# Nanobody variants against the phosphocarrier protein HPr

The target is phosphocarrier protein HPr from unclassified Candidatus Omnitrophota: MDSSTLVGMVVEHAETTQAKRSITVPCRLGMHLRVAALVVTMARNFQSDIQLCSNRLCVSAKSMLGMLELAAVRGKRLSLVARGADADRAVQVIADLFESKDVLCKGELTDEEVVDGHA

The starting nanobody, numbered sequentially along its chain: QVKLEESGGGLVQAGGSLRLSCAASGRTPGIIRVGWFRQTPGKERELVAAINILDGDTHYADSVKGRFTISRDNAKSTVYLQMNSLKPEDTAVYYCAAKEVKRGYDYWGPGTQVTVSS

Co-folded model of the target and the binder:
């Protein structure tokens, strides 16, 4: 009773490409409203289904409510999974966004400002 | 697949103004930033202004700060460069370019000539 082989052969539906990558939340204030909005806006440019997973919780990267439900803090490792015709590109672009702290976390106080101003 | 096309270039007297437009057609879902570059003969292309199309953040070269303003209209897929207080040294071919996150500017328009006469 294993029809996964037949499902695997349904590649001709053009949405069988899957890509996965680990990302880390870079922003000092975590996955707050602005960060979630940027990720959602970028994710919605892709045709693929895109999920971010924290432990057992997986949410759509295209859902604002889902993204906020993650409640991911700085340093939290998430699994980024995309499934669809542009899955490889979606994973690459969104992972790159998470690596671009100056874009994603703009407006936050830097660690240097916090430490220097109060040390 | 994204195609960029500049418009609005031309001849203007020093102290005058021009507005350049960069219209994007086609689709590349990874574009995060659009920039205006300029090049004079014999010199390397230089970044003049850039805008992040997700959050509207801007960057300007020191030589144009206070005189040039970059803006976007995401509904029209268009980025503008308002150029005020033009000087003869602003004479150049102006190029619109776009980049994806963590890549260089890989998408370029054909360029538009701006000539500022004394």
């Amino acid at each position: 009773m294993d029809s996964s082989t037949l499902v695997g052969m349904v590649v001709e539906h053009a949405e069988t490409t899957q890509a996965k990558r680990s990302i880390t939340v870079p922003c000092r204030l975590g996955m707050h409203l602005r960060v979630a909005a940027l990720v959602v806006t970028m994710a919605r440019n892709f045709q693929s289904d895109i999920q971010l997973c924290s432990n057992r919780l997986c949410v759509s990267a295209k859902s604002m409510l889902g993204m906020l439900e993650l409640a991911a803090v700085r340093g939290k490792r998430l699994s980024l999974v995309a499934r669809g015709a542009d899955a490889d590109r979606a994973v690459q672009v969104i992972a790159d966004l998470f690596e671009s702290k100056d874009v994603l976390c703009k407006g936050e106080l830097t660690d240097e400002e916090v430490v220097d101003g109060h040390a | 697949q994204v195609k960029l096309e500049e418009s609005g270039g031309g001849l203007v007297q020093a102290g005058g103004s021009l507005r350049l437009s960069c219209a994007a057609s086609g689709r590349t879902p990874g574009i995060i930033r659009v920039g205006w570059f300029r090049q004079t003969p014999g010199k390397e292309r230089e970044l003049v202004a850039a805008i992040n199309i997700l959050d509207g953040d801007t960057h300007y070269a020191d030589s144009v700060k206070g005189r040039f303003t970059i803006s976007r209209d995401n509904a029209k897929s268009t980025v503008y460069l308002q150029m005020n207080s033009l000087k003869p040294e602003d004479t150049a071919v102006y190029y619109c370019a776009a980049k994806e996150v963590k890549r260089g500017y890989d998408y370029w328009g054909p360029g538009t000539q701006v000539t500022v006469s004394s």

All structures and binding outcomes here are computed predictions, not measurements.

## Variant 1: I53L

Might the I53L variant be expected to bind the target more poorly?

Prediction: No; it should bind better, and it becomes the running best. Neither side chain at this CDR2 position touches the target consistently, but the binder's neighbouring L54 now packs against target T41. The benefit may be indirect, through the way the loop sits.

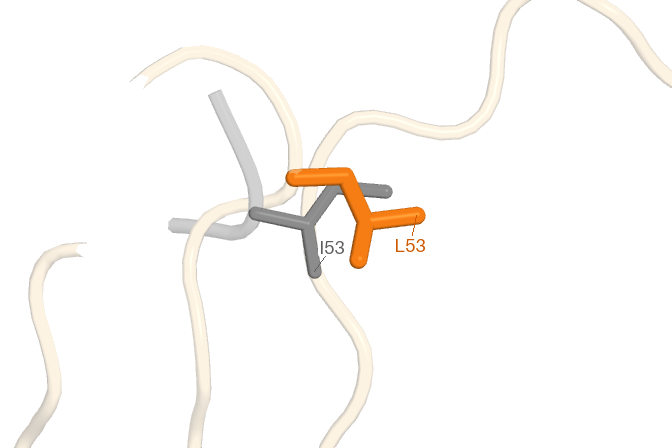
I53L, with the old side chain gray, the new one orange, and no target residue (otherwise blue) near enough to draw. Only one of the repeated predictions is pictured each time, with dashes for its possible hydrogen bonds; the text follows the consensus of the predictions, so the two can differ.

## Variant 2: P29I

Is P29I predicted to improve on the running best?

Prediction: No, a large step backward. In CDR1, P29 rests against target N45 and F46 and hydrogen-bonds to N45 through its backbone. Isoleucine keeps the packing, but the backbone bond goes to target R89 instead and the pose shifts. Proline's rigidity may hold the loop in register.

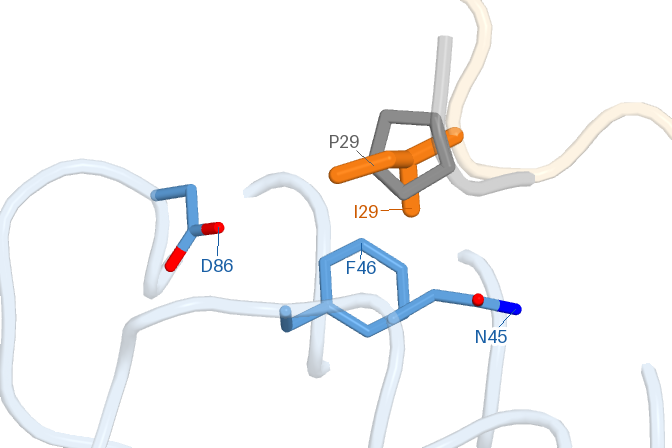
P29I with target N45, F46 and D86.

## Variant 3: L54G

What is the verdict on L54G?

Prediction: Highly detrimental. L54 lies against T41 and M42 on a target helix, and with glycine the nanobody has no reliably modelled placement. This suggests that the leucine is a hydrophobic anchor.

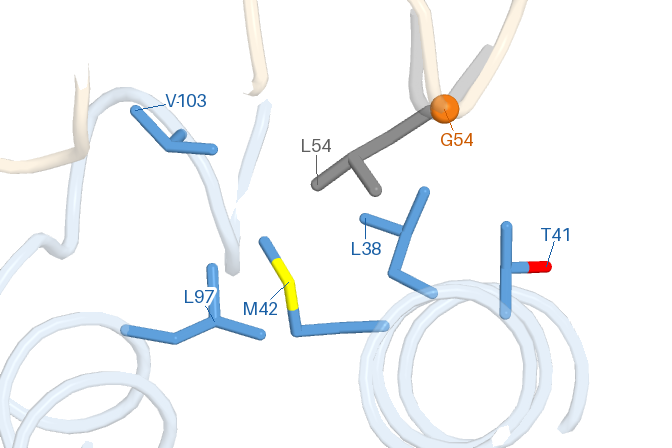
L54G overlaid on the earlier pose, with target L38, T41, M42, L97 and V103.

## Variant 4: G30S

Does G30S improve the fit to the target?

Prediction: No, binding worsens. G30 in CDR1 only grazes target M42, F46 and V93, while serine packs against V93 and hydrogen-bonds to target R89. These added contacts do not explain the loss; the loop may need glycine's small size or backbone freedom.

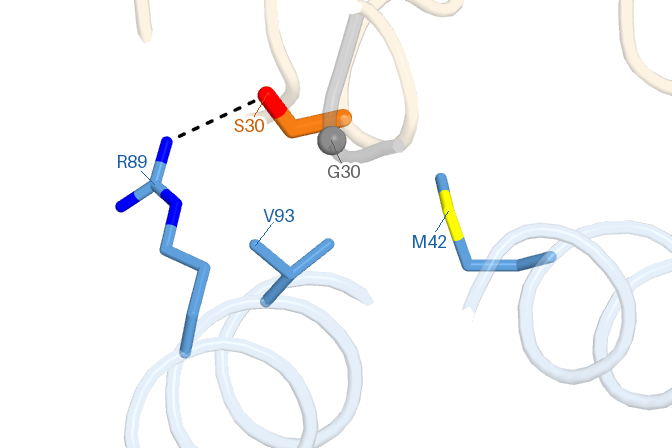
G30S with target M42, R89 and V93.

## Variant 5: D57Y

In which direction does D57Y shift affinity?

Prediction: Downward; affinity likely drops. D57 in CDR2 forms a salt bridge with target K106. Uncharged tyrosine finds no lasting contact and the pose moves, suggesting that the charge pair helps position the nanobody.

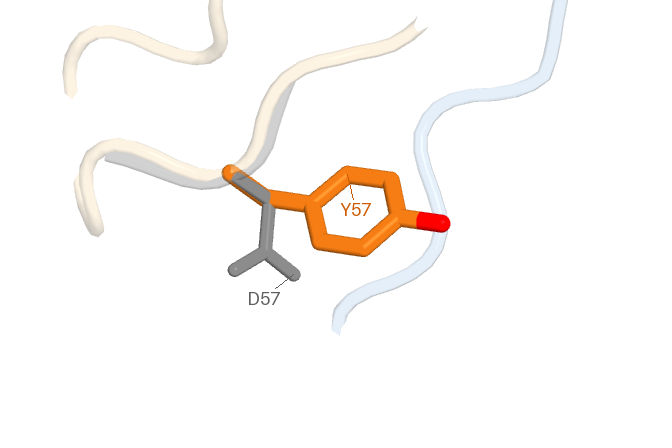
D57Y with the old binder overlaid on the new pose and no target residue near enough to draw.

## Variant 6: L54F

Might the L54F variant be expected to bind more poorly?

Prediction: Yes, poorer binding is expected. Phenylalanine keeps target T41 and M42 and adds L38, while binder D55 gains packing against target K106. However, binder P29 loses its backbone bond to target N45. The larger ring may fit only at a cost elsewhere.

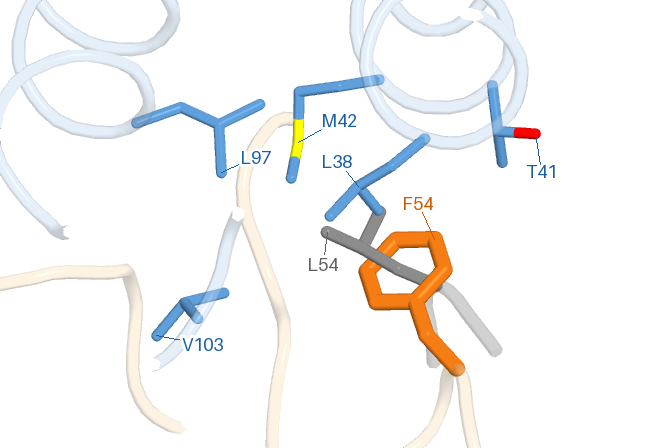
L54F with target L38, T41, M42, L97 and V103.

## Variant 7: E100Y

Is E100Y predicted to improve on the running best?

Prediction: No, roughly equal, so it is not kept. The salt bridge from E100 in CDR3 to target R89 gives way to a glancing tyrosine contact. Binder R27 comes near the similarly charged R89, and binder P29 loses its bond to target N45. The contacts do not explain why these changes cost so little.

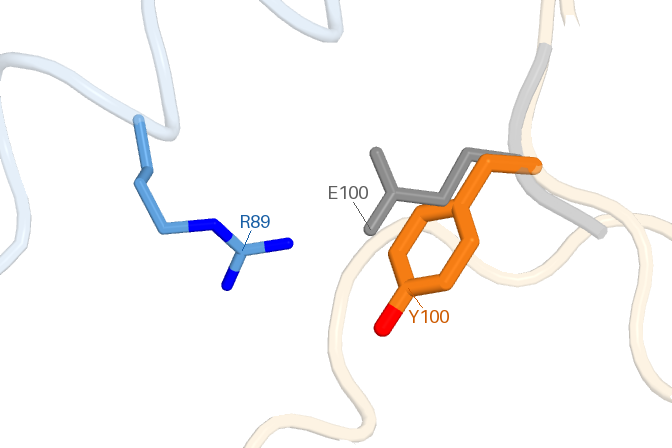
E100Y with target R89.

## Variant 8: K102L

What is the verdict on K102L?

Prediction: Detrimental. K102 in CDR3 lies along target D96 and E99, forming a salt bridge with E99. Leucine packs against target D96 and S100 but offers no positive charge, which this acidic patch appears to prefer.

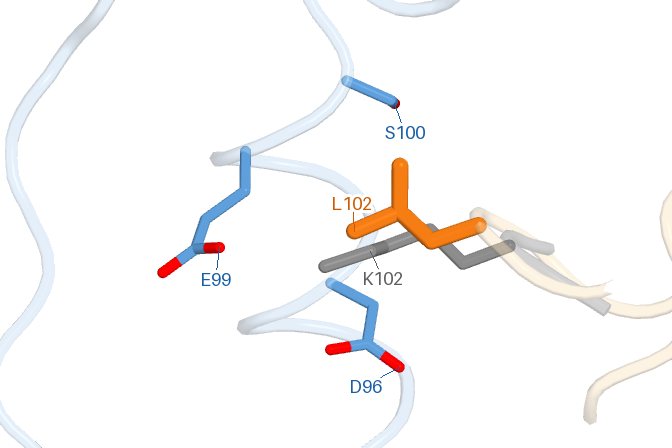
K102L with target D96, E99 and S100.

## Variant 9: L54V

Does L54V improve the fit to the target?

Prediction: No, binding worsens greatly. Valine keeps target T41 but exchanges M42 for L38. It is still hydrophobic, so its shorter reach and its branching next to the backbone are plausible causes.

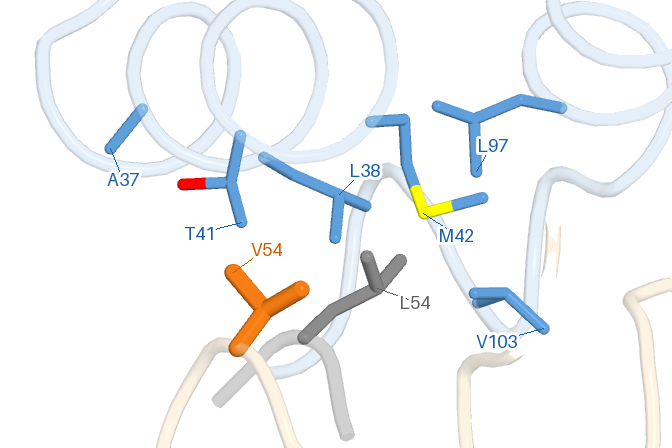
L54V with target A37, L38, T41, M42, L97 and V103.

## Variant 10: L54I

In which direction does L54I shift affinity?

Prediction: Sharply downward. Isoleucine touches target A37, L38 and T41 but misses M42, and binder P29 loses its backbone bond to target N45. Since isoleucine and leucine are the same size, shape seems decisive.

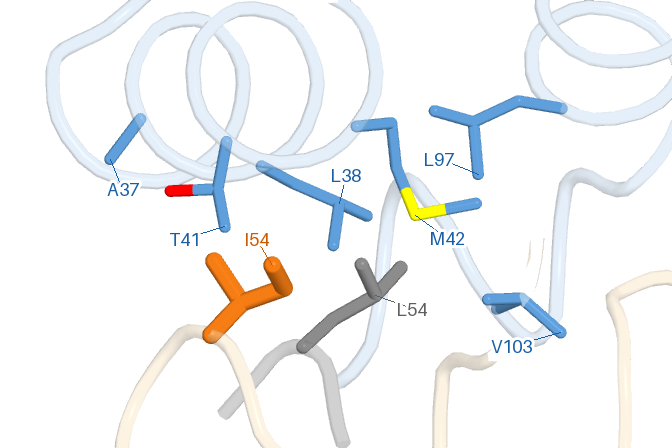
L54I with target A37, L38, T41, M42, L97 and V103.

## Variant 11: R27S

Might the R27S variant be expected to bind more poorly?

Prediction: No; binding should be similar, and the running best stands. R27 in CDR1 forms a salt bridge with target D86, whereas serine has no persistent partner. The arginine apparently brings little net benefit.

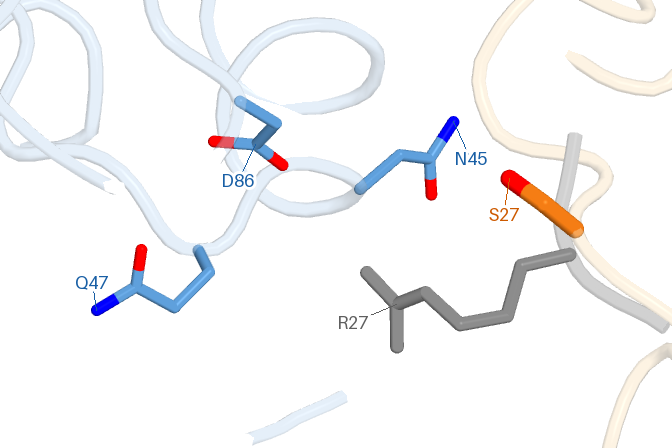
R27S with target N45, Q47 and D86.

## Variant 12: K102N

Is K102N predicted to improve on the running best?

Prediction: No, a step backward. Asparagine hydrogen-bonds to target S100 but gives up lysine's packing on target D96 and E99 and the salt bridge to E99. A short, neutral side chain seems an inadequate substitute.

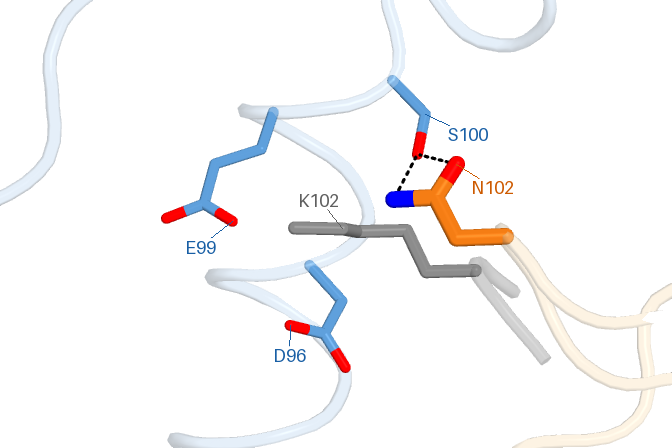
K102N with target D96, E99 and S100.

## Variant 13: L54T

What is the verdict on L54T?

Prediction: Detrimental. Threonine touches only target L38, losing both T41 and M42, which again points to the importance of leucine's shape. The contacts leave unexplained why it fares less badly than valine or isoleucine.

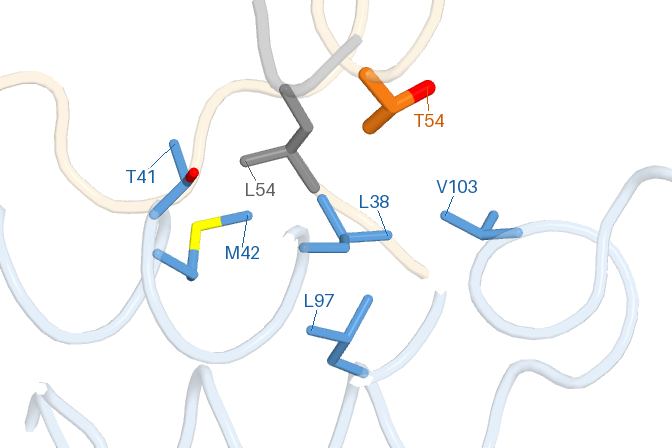
L54T with target L38, T41, M42, L97 and V103.

## Variant 14: K102T

Does K102T improve the fit to the target?

Prediction: No, binding worsens greatly. Threonine packs against target D96 and hydrogen-bonds to it, but the link to target E99 is gone and the pose shifts. Both lysine's length and its charge are probably missed.

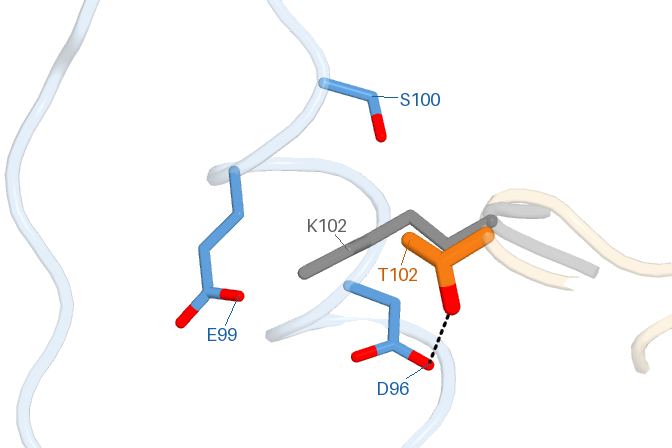
K102T with target D96, E99 and S100.

## Variant 15: K102E

In which direction does K102E shift affinity?

Prediction: Steeply downward. Glutamate trades lysine's packing and salt bridge for a hydrogen bond to target S100. It also brings negative charge toward target D96 and E99, where repulsion probably adds to the loss.

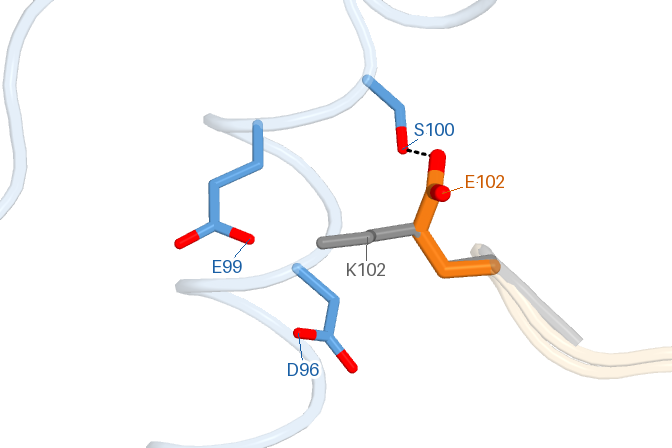
K102E with target D96, E99 and S100.

## Variant 16: R27D

Might the R27D variant be expected to bind more poorly?

Prediction: No; it should bind better, and it joins I53L in the running best. Aspartate gives up arginine's salt bridge to target D86 and instead packs and pairs with target R89. Binder K102 gains a salt bridge to target D96, while binder L54 loses target T41. Since serine was neutral here, the gain plausibly comes from the new charge pairing rather than from removing arginine.

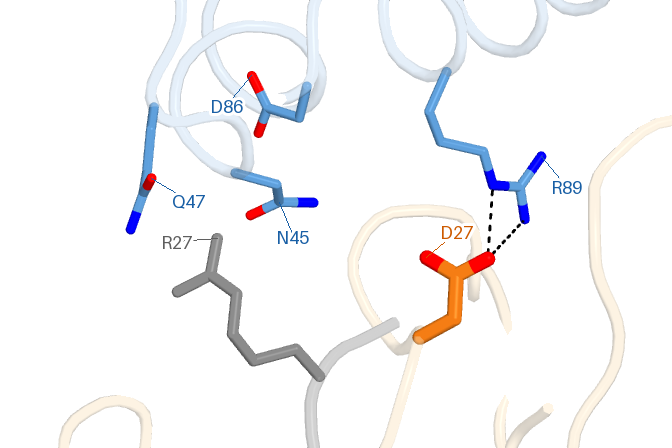
R27D with target N45, Q47, D86 and R89.

## Variant 17: I32Y

Is I32Y predicted to improve on the running best?

Prediction: Yes, an improvement, and it is carried forward. Both side chains at this CDR1 position pack against target V103, but with tyrosine the pose shifts. Binder L54 regains target T41 and binder D55 meets target L38, although binder D27 keeps only its salt bridge to target R89. The larger ring may seat CDR2 better against the helix.

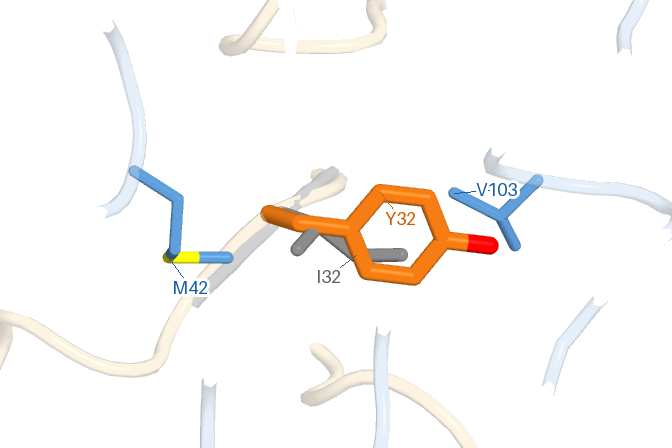
I32Y with target M42 and V103.

## Variant 18: D27S

What is the verdict on D27S?

Prediction: Neutral, so D27 stays. Serine loses the salt bridge to target R89 and makes no stable contact, but the pose shifts and binder L54 picks up target L38. That packing may compensate; with Y32 present, the aspartate appears dispensable.

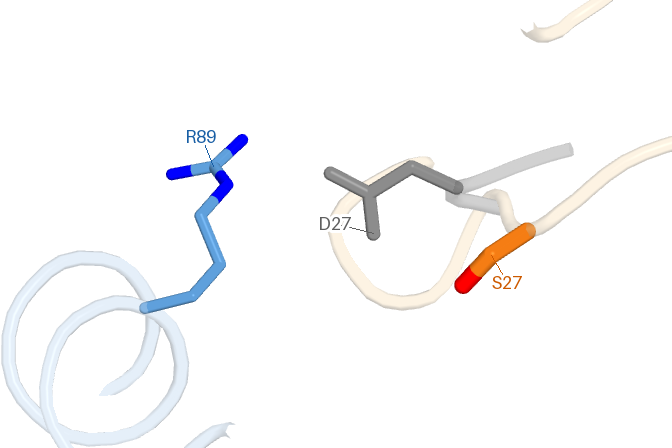
D27S with target R89.

## Variant 19: D55W

Does D55W improve the fit to the target?

Prediction: No, binding worsens greatly. D55 in CDR2 forms salt bridges with target R34 and K106 and touches L38. Tryptophan packs against all of them and hydrogen-bonds to the backbone of target V103, but the salt bridges vanish and binder L54 loses target T41. Bulk seems a poor replacement for negative charge at this basic patch.

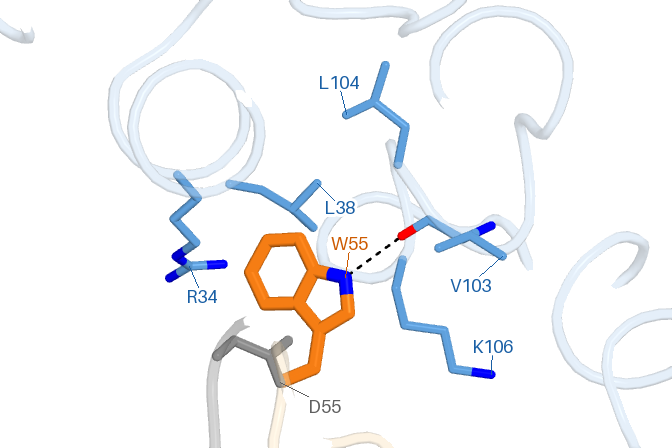
D55W with target R34, L38, V103, L104 and K106.

## The best design and what the target favors

The best design, R27D+I32Y+I53L, has a confidently modelled interface and is predicted to bind far better than the start: QVKLEESGGGLVQAGGSLRLSCAASGDTPGIYRVGWFRQTPGKERELVAAINLLDGDTHYADSVKGRFTISRDNAKSTVYLQMNSLKPEDTAVYYCAAKEVKRGYDYWGPGTQVTVSS

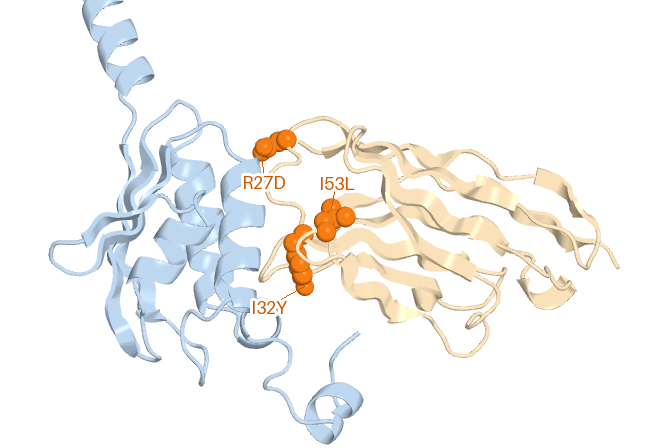
The final complex, with the target pale blue, the binder pale orange and the mutated side chains as orange spheres.

The predictions favor a closely fitted hydrophobic contact supported by complementary charges. Binder position 54 needs leucine against target T41 and M42; every smaller, larger or differently branched replacement tried does worse. Leucine is preferred to isoleucine at binder position 53, and tyrosine to isoleucine at 32, beside target V103. The binder's CDR1 does best keeping P29 against target N45 and F46, with glycine next to it at 30.

Among the charges, the predictions favor binder D55 and D57 facing target R34 and K106, and binder K102 facing target D96 and E99. Target R89 is more forgiving: binder D27 and E100 both pair with it, yet each can be replaced at little predicted cost in the design where that is tried. Binder V101 packs against target D96 and L97 but remains untested.

The changes to avoid are reshaping binder L54, replacing P29 or G30, putting aromatics in place of the CDR2 aspartates, and removing or reversing the charge of K102. Extra contacts alone do not make a better predicted binder.